The target is a UTRA domain-containing protein, or possibly just one domain of it.

Target sequence: MSRTGGAGVTDERWTGSSTPYIESGQGDAWGKEAAERGHSGTQRILGAGSQPAPLAVAEAMGVEAGTPVVARQRLILLDGEPIEYANSYWPLGVAEGTQLAATGKIRGGAVTLLAELGYRPGAVSEDVQTRPPSKEEAEVLQLADSSEWVLTLTRTIATPDGQPYEVSVMVSPGRIGRLHYSMEVD

Starting binder, 67 residues: SEKISFTFFVLNPKVAIEFHKEVIKRMKEAQKEIEENKLTEEEIEQLAAELAKELPEVLAELEKEAQ

The two are predicted to dock like this:
Amino acid sequence: MSRTGGAGVTDERWTGSSTPYIESGQGDAWGKEAAERGHSGTQRILGAGSQPAPLAVAEAMGVEAGTPVVARQRLILLDGEPIEYANSYWPLGVAEGTQLAATGKIRGGAVTLLAELGYRPGAVSEDVQTRPPSKEEAEVLQLADSSEWVLTLTRTIATPDGQPYEVSVMVSPGRIGRLHYSMEVD
Amino acid sequence: SEKISFTFFVLNPKVAIEFHKEVIKRMKEAQKEIEENKLTEEEIEQLAAELAKELPEVLAELEKEAQ
Repeated sequence: MSRTGGAGVTDERWTGSSTPYIESGQGDAWGKEAAERGHSGTQRILGAGSQPAPLAVAEAMGVEAGTPVVARQRLILLDGEPIEYANSYWPLGVAEGTQLAATGKIRGGAVTLLAELGYRPGAVSEDVQTRPPSKEEAEVLQLADSSEWVLTLTRTIATPDGQPYEVSVMVSPGRIGRLHYSMEVD
Repeated sequence: SEKISFTFFVLNPKVAIEFHKEVIKRMKEAQKEIEENKLTEEEIEQLAAELAKELPEVLAELEKEAQ
């Protein structure tokens, strides 16, 4: 049994170990990855719809703060515990009236849907930082109080001609930050 | 098409920030090598396997430095 300076003791370590895996089709990659390590990986869609763009999202998209965007919120869980709160945003012109704006599952997945709408990645930029959580983040992640810092990864995706069409903000508790990366094989 | 994914859980947020910088650097270098040398699918898988070996070592070293 391992011990840390705070609450939360685990019998298995994830840190320092990552085995690459090939994602094919529309499977649940998180669920499979967790199961390979003897854990239960799940996710929930917490909400979807139009909202004013938060300042950081508006800046990344190159629009005015408060510009309406489609937002989609997901919670990633490990053995039933929240480990990442993911917020994805798209301009209204991209996502309004599509399955991205609804809480149901997206048939075929969001990447495929965006490609069908004419949006494919040309440039991806990522920024990682640590900061105090917002009140909402602390509640969703079930953090003990606002003194527990979070790790954020902000990913901005633009078309090959440089037009941003997706901003995602992934927030995890600082005590166990999740960083996920992909590269194309063909 | 297929993609190769890497997931890391990092227990120290300062380490996570430094590790992220190293991951992005190495992945950008790998992407450049793939494009400039027109690597085959087999060669891309070998490059990814090398990253899979090297990145946990980088993370472990950063974690030791943070102690």

The site centres on the target's strand from Gly177 to Val185, with the loop from Gly16 to Glu23 nearby. The binder pairs its own strand with the target's and brings two helices alongside. All structures and outcomes here are computed predictions, untested by experiment. Substitutions are in the binder, and each variant is compared with the baseline, the best design so far.

Q: Does changing phenylalanine 6 to asparagine and isoleucine 44 to asparagine improve complementarity with the target?

A: No, predicted binding worsens sharply. Phe6 rests against the target's Pro20 and Met183, and Ile44 against its Val185. Polar amides probably suit these oily surfaces poorly, though the variant cannot be placed reliably.

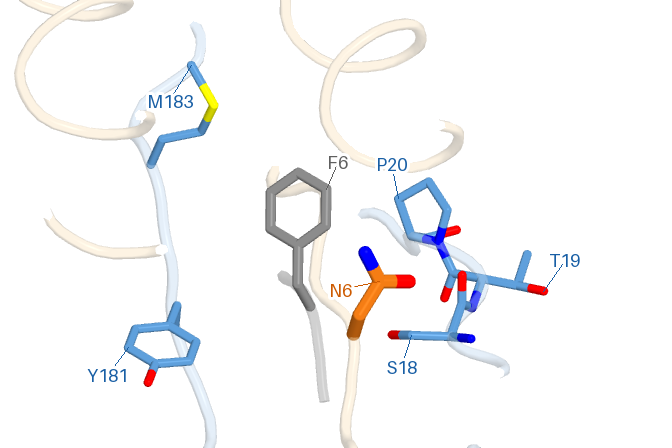
Phenylalanine 6 to asparagine, overlaid on the baseline pose near target Pro20 and Met183, with the old side chain gray, the new orange and target residues blue. These views use one predicted model apiece and draw its polar contacts as dashes; some don't hold up in repeat predictions, and the text doesn't count them.

Q: Would glutamate 2 to glutamine, with threonine 7 to serine, help or hurt the interaction?

A: Help, and greatly, by prediction. Gln2 keeps the backbone hydrogen bond to target Val185 and adds packing against Val185 and Ile22. Ser7 retains threonine's hydrogen bond to target Glu33 but loses its other contacts. Either substitution could be responsible, and both enter the baseline.

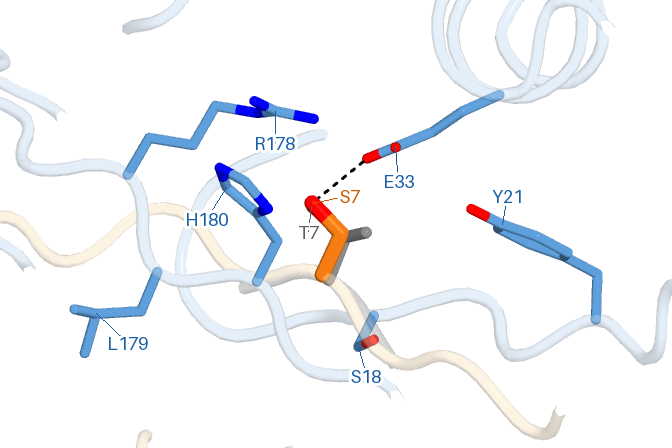
Threonine 7 to serine, with target Glu33, Arg178 and His180.

Q: After serine 7 to proline and phenylalanine 8 to isoleucine, how well does this binder bind?

A: Probably far less well, and the modelled complex is uncertain. Proline has neither serine's hydroxyl for target Glu33 nor a backbone NH for strand pairing, while isoleucine removes the ring lying against target Tyr181. Either could matter.

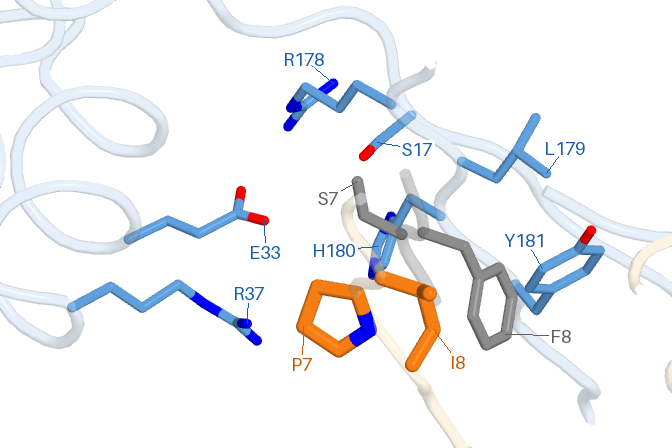
Serine 7 to proline and phenylalanine 8 to isoleucine, with target Glu33 and Tyr181.

Q: Is the interaction likely to be reinforced by serine 7 to asparagine, isoleucine 17 to leucine and glutamate 63 to aspartate?

A: No, it is predicted to be badly undermined, with no dependable placement. Ser7 bonds to target Glu33, whereas Ile17 only grazes target Val128 and Thr130 and Glu63 makes no lasting contact. The bulkier asparagine is therefore a suspect, though an unproven one.

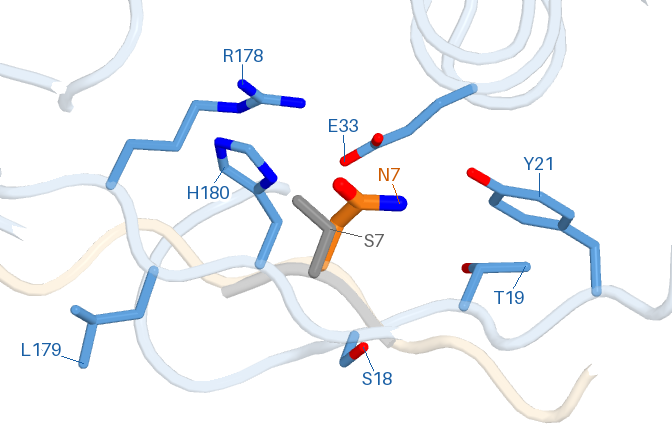
Serine 7 to asparagine, overlaid on the baseline pose near target Ser18 and Glu33.

Q: How do glutamine 2 to leucine and phenylalanine 6 to asparagine alter recognition of the target?

A: Predicted recognition worsens greatly, leaving the binder's position unclear. Gln2 sits against target Ile22 and Val185, and Phe6 pairs with the backbone of target Tyr181. Asn6 again accompanies a large loss, perhaps because asparagine favors strands less than phenylalanine does, but it is never tried alone.

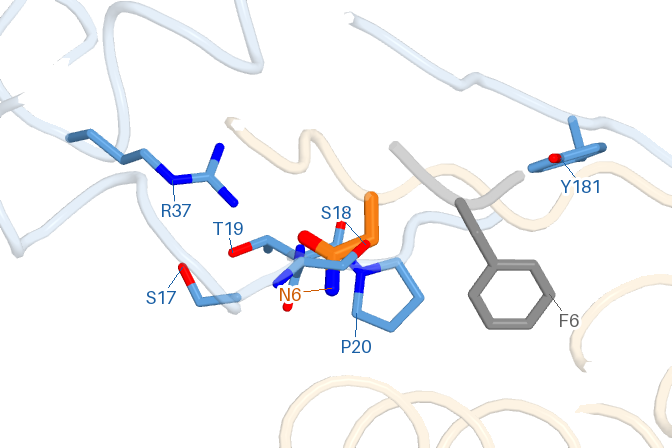
Phenylalanine 6 to asparagine, overlaid on the baseline pose near target Pro20 and Tyr181.

Q: Would a variant with phenylalanine 8 to leucine and isoleucine 17 to methionine bind better or worse than the baseline?

A: Much worse, by prediction, and no trustworthy complex emerges. Both positions stay hydrophobic, but leucine may not replace Phe8's broad ring against target Tyr181. The change at lightly engaged Ile17 could also contribute.

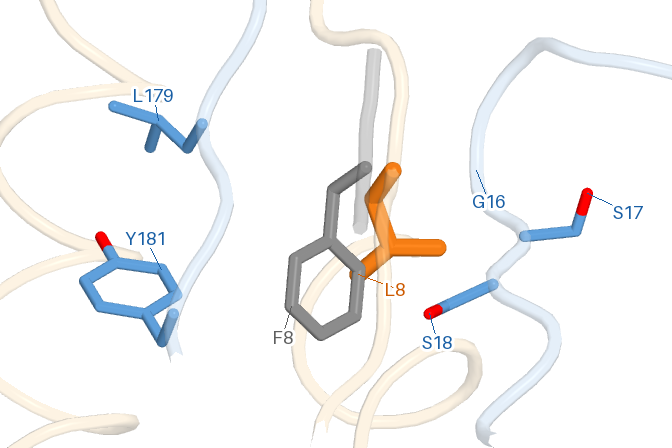
Phenylalanine 8 to leucine, overlaid on the baseline pose near target Leu179 and Tyr181.

Q: Does isoleucine 24 to lysine improve complementarity at the interface?

A: Yes, predicted binding improves. On the binder's first helix, Ile24 leans on target Tyr181. Lysine's long hydrocarbon stem preserves that contact, while its positive tip forms a salt bridge with target Glu126, a likely source of the gain. Lys24 joins the baseline.

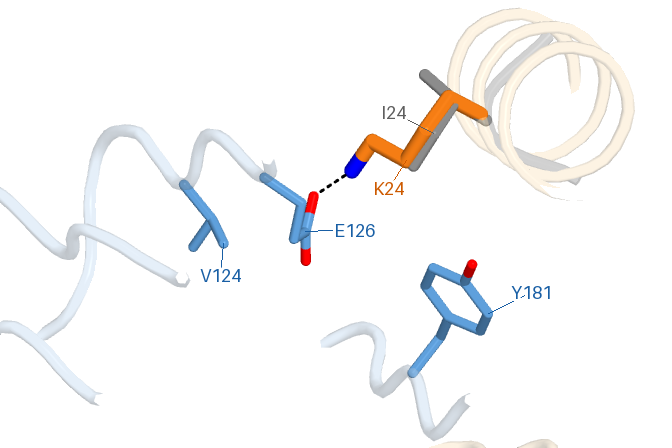
Isoleucine 24 to lysine, with target Glu126 and Tyr181.

Q: Would serine 7 to lysine, phenylalanine 19 to aspartate and leucine 59 to lysine help or hurt?

A: Hurt, severely, in the prediction, which finds no convincing arrangement. Ser7 bonds to target Ser18 and Glu33, Phe19 brushes target Leu179, and Leu59 meets target Gly16. Lys7 may crowd its site, and charging the two hydrophobic helix positions may unsettle the binder's fold.

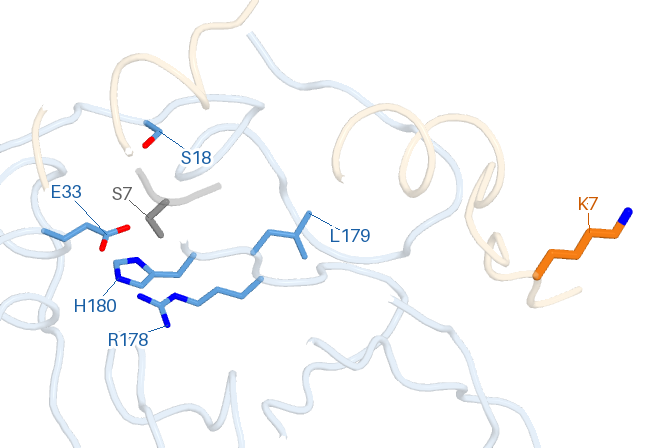
Serine 7 to lysine, overlaid on the baseline pose near target Glu33 and Arg178.

Q: After isoleucine 17 to serine and alanine 30 to glutamine, how well does the binder bind?

A: Probably much less well, with its placement in doubt. Serine shrinks the side chain beside target Val128 and Thr130, while glutamine adds polar bulk where Ala30 fits against target Met183. Either might spoil the seating of the first helix.

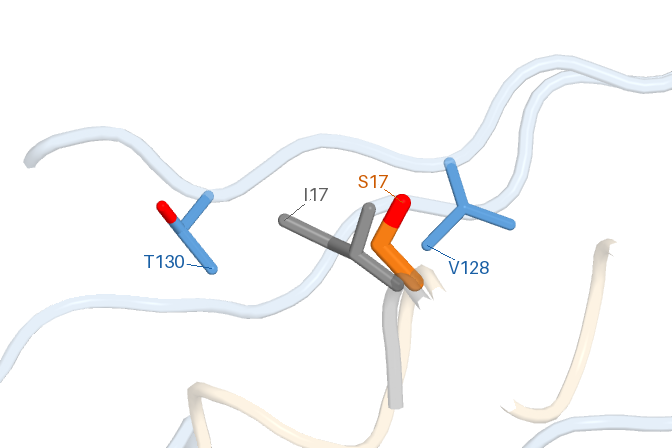
Isoleucine 17 to serine, overlaid on the baseline pose near target Val128 and Thr130.

Q: Are phenylalanine 8 to tyrosine, methionine 27 to threonine and isoleucine 44 to valine likely to reinforce the interaction?

A: No, it is expected to weaken greatly. Tyr8 still meets target Tyr181, and Val44 still meets target Val185. The shorter Thr27, however, loses methionine's contacts with target Tyr181 and Met183, and Lys24 also slips off Tyr181. That lost packing is a plausible cause.

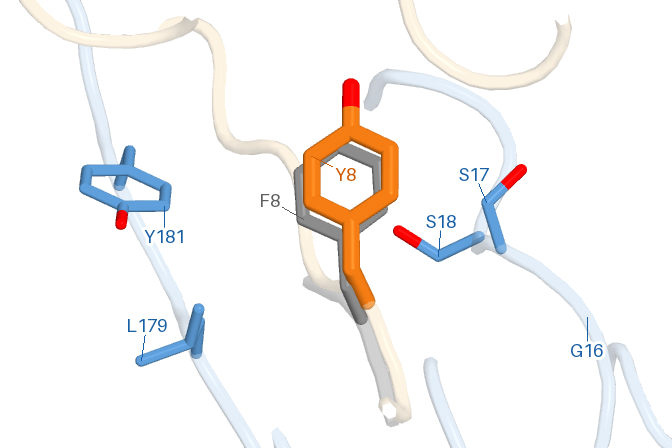
Phenylalanine 8 to tyrosine, with target Ser17, Ser18 and Tyr181.

Q: How do lysine 3 to threonine, phenylalanine 6 to tyrosine and proline 56 to asparagine alter recognition?

A: Predicted recognition improves. Thr3 makes only faint contacts, giving up lysine's backbone bond to target Glu23. Tyr6 keeps the pairing with target Tyr181 but leaves Pro20. On the second helix, where proline merely skims the target's loop, Asn56 nestles against Gly16 and hydrogen-bonds to the backbone of Ser17. The binder's Ser7 also gains a bond to target Arg178. This variant cannot apportion credit, and all three substitutions carry forward.

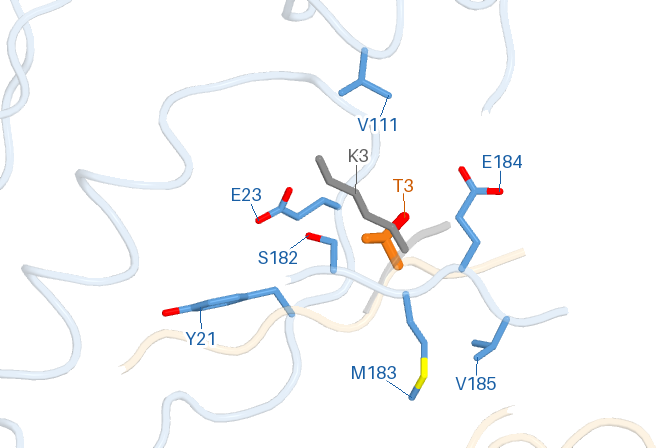
Lysine 3 to threonine, with target Glu23, Ser182 and Glu184.

Q: Would a variant with tyrosine 6 to phenylalanine, serine 7 to threonine and lysine 24 to valine bind better or worse?

A: Far worse, by prediction. Phe6 regains target Pro20, and Thr7 bonds to target His180 in place of Arg178. The short, neutral Val24 forfeits the salt bridge to target Glu126 and the packing on Tyr181, which may explain part of the drop.

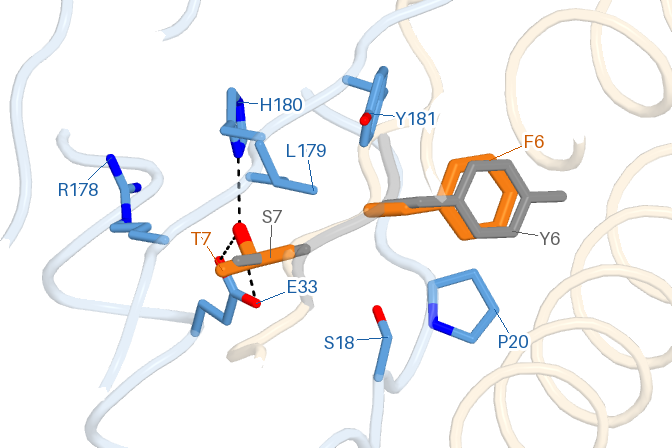
Tyrosine 6 to phenylalanine and serine 7 to threonine, with target Pro20, Arg178 and His180.

Q: Does phenylalanine 19 to leucine improve complementarity?

A: No, predicted binding falls steeply. Both side chains only brush target Leu179, so direct contact explains little. Elsewhere, the binder's Ser7, Val10 and Ile17 lose contacts with target Arg178, Leu179 and Val128, respectively. The ring may brace the binder's shape.

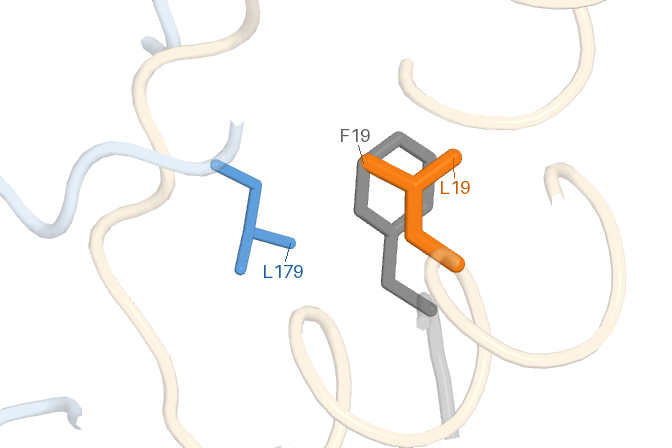
Phenylalanine 19 to leucine, with target Leu179.

Q: Would tyrosine 6 to phenylalanine, on its own, help or hurt?

A: Hurt, according to the prediction. Phenylalanine keeps the backbone bond to target Tyr181 and even adds packing against Pro20. This isolates a preference for tyrosine in the present baseline, although the contacts do not explain it.

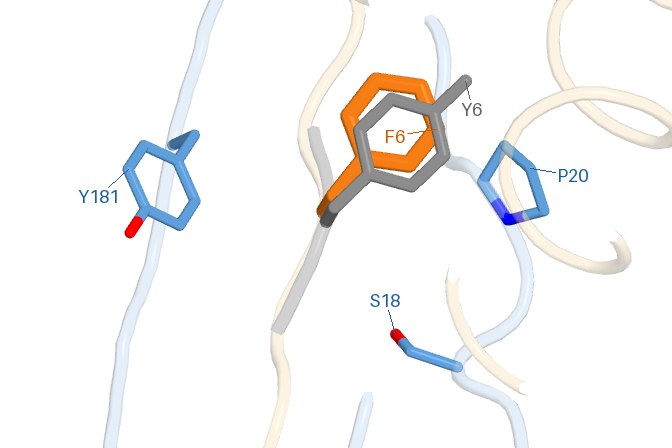
Tyrosine 6 to phenylalanine, with target Ser18, Pro20 and Tyr181.

Q: After leucine 11 to asparagine and threonine 40 to serine, how well does the binder bind?

A: Probably about as well as before. Asn11 settles against target Arg175, which leucine only skims, and position 40 has no stable target contact either way. These binder loop positions seem tolerant, and the baseline stays as it is.

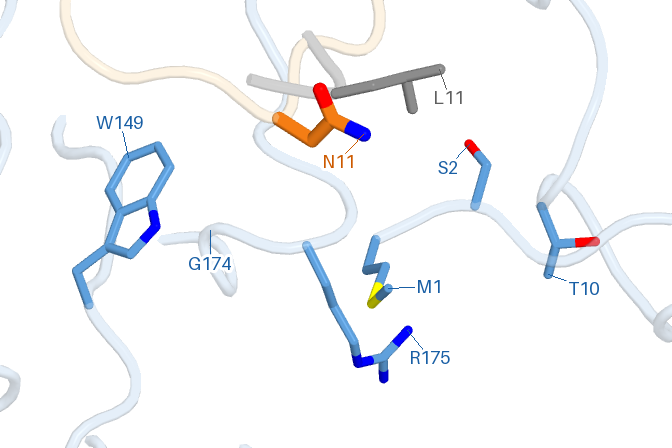
Leucine 11 to asparagine, with target Thr10 and Arg175.

Q: Is the interaction likely to be reinforced by lysine 24 to histidine?

A: No, it is predicted to be strongly undermined. Histidine, shorter and mostly uncharged, scarcely reaches target Glu126 and loses both the salt bridge and the packing against Tyr181. Together with isoleucine and valine, it suggests that this position needs length and positive charge.

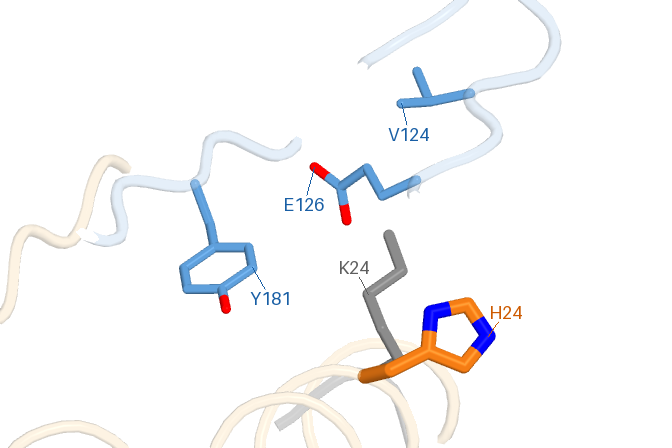
Lysine 24 to histidine, with target Glu126 and Tyr181.

The best design overall carries Gln2, Thr3, Tyr6, Ser7, Lys24 and Asn56. It is predicted to bind far better than the starting design, with a confidently modelled interface.

Final sequence: SQTISYSFFVLNPKVAIEFHKEVKKRMKEAQKEIEENKLTEEEIEQLAAELAKELNEVLAELEKEAQ

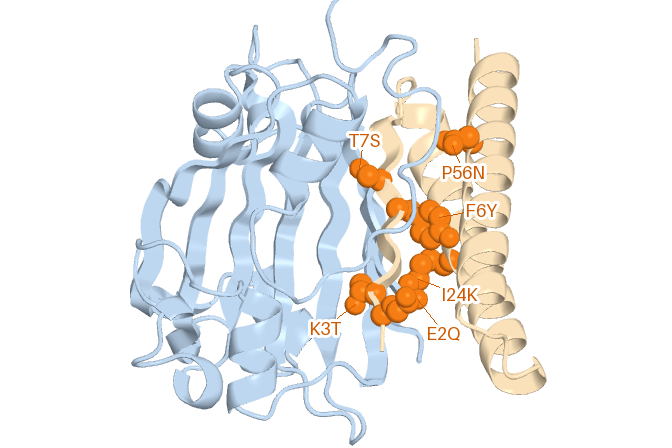
The final complex, with the target pale blue, the binder pale orange and side chains that differ from the start as orange spheres.

The predictions favor a binder whose strand pairs with the target's Gly177 to Val185 through positions 2, 4, 6, 8 and 10. Target Tyr181 is a hub for the binder's Phe8, His20, Val23, Lys24 and Met27, while its Ile4 and Ile44 cover target Val185. Binder Phe9, never varied, lies against target Trp14 and Ile83.

Single substitutions support a long, positive side chain at binder position 24 facing target Glu126, tyrosine at 6, and phenylalanine at 19. Combined substitutions point more tentatively to a small hydroxyl at 7 for target Glu33, phenylalanine at 8, a long hydrophobic residue at 27, and asparagine at 56 for the target's loop. The predictions discourage histidine at 24 and leucine at 19 and, less certainly, asparagine at 6, proline or larger residues at 7, and polar groups on the hydrophobic contacts.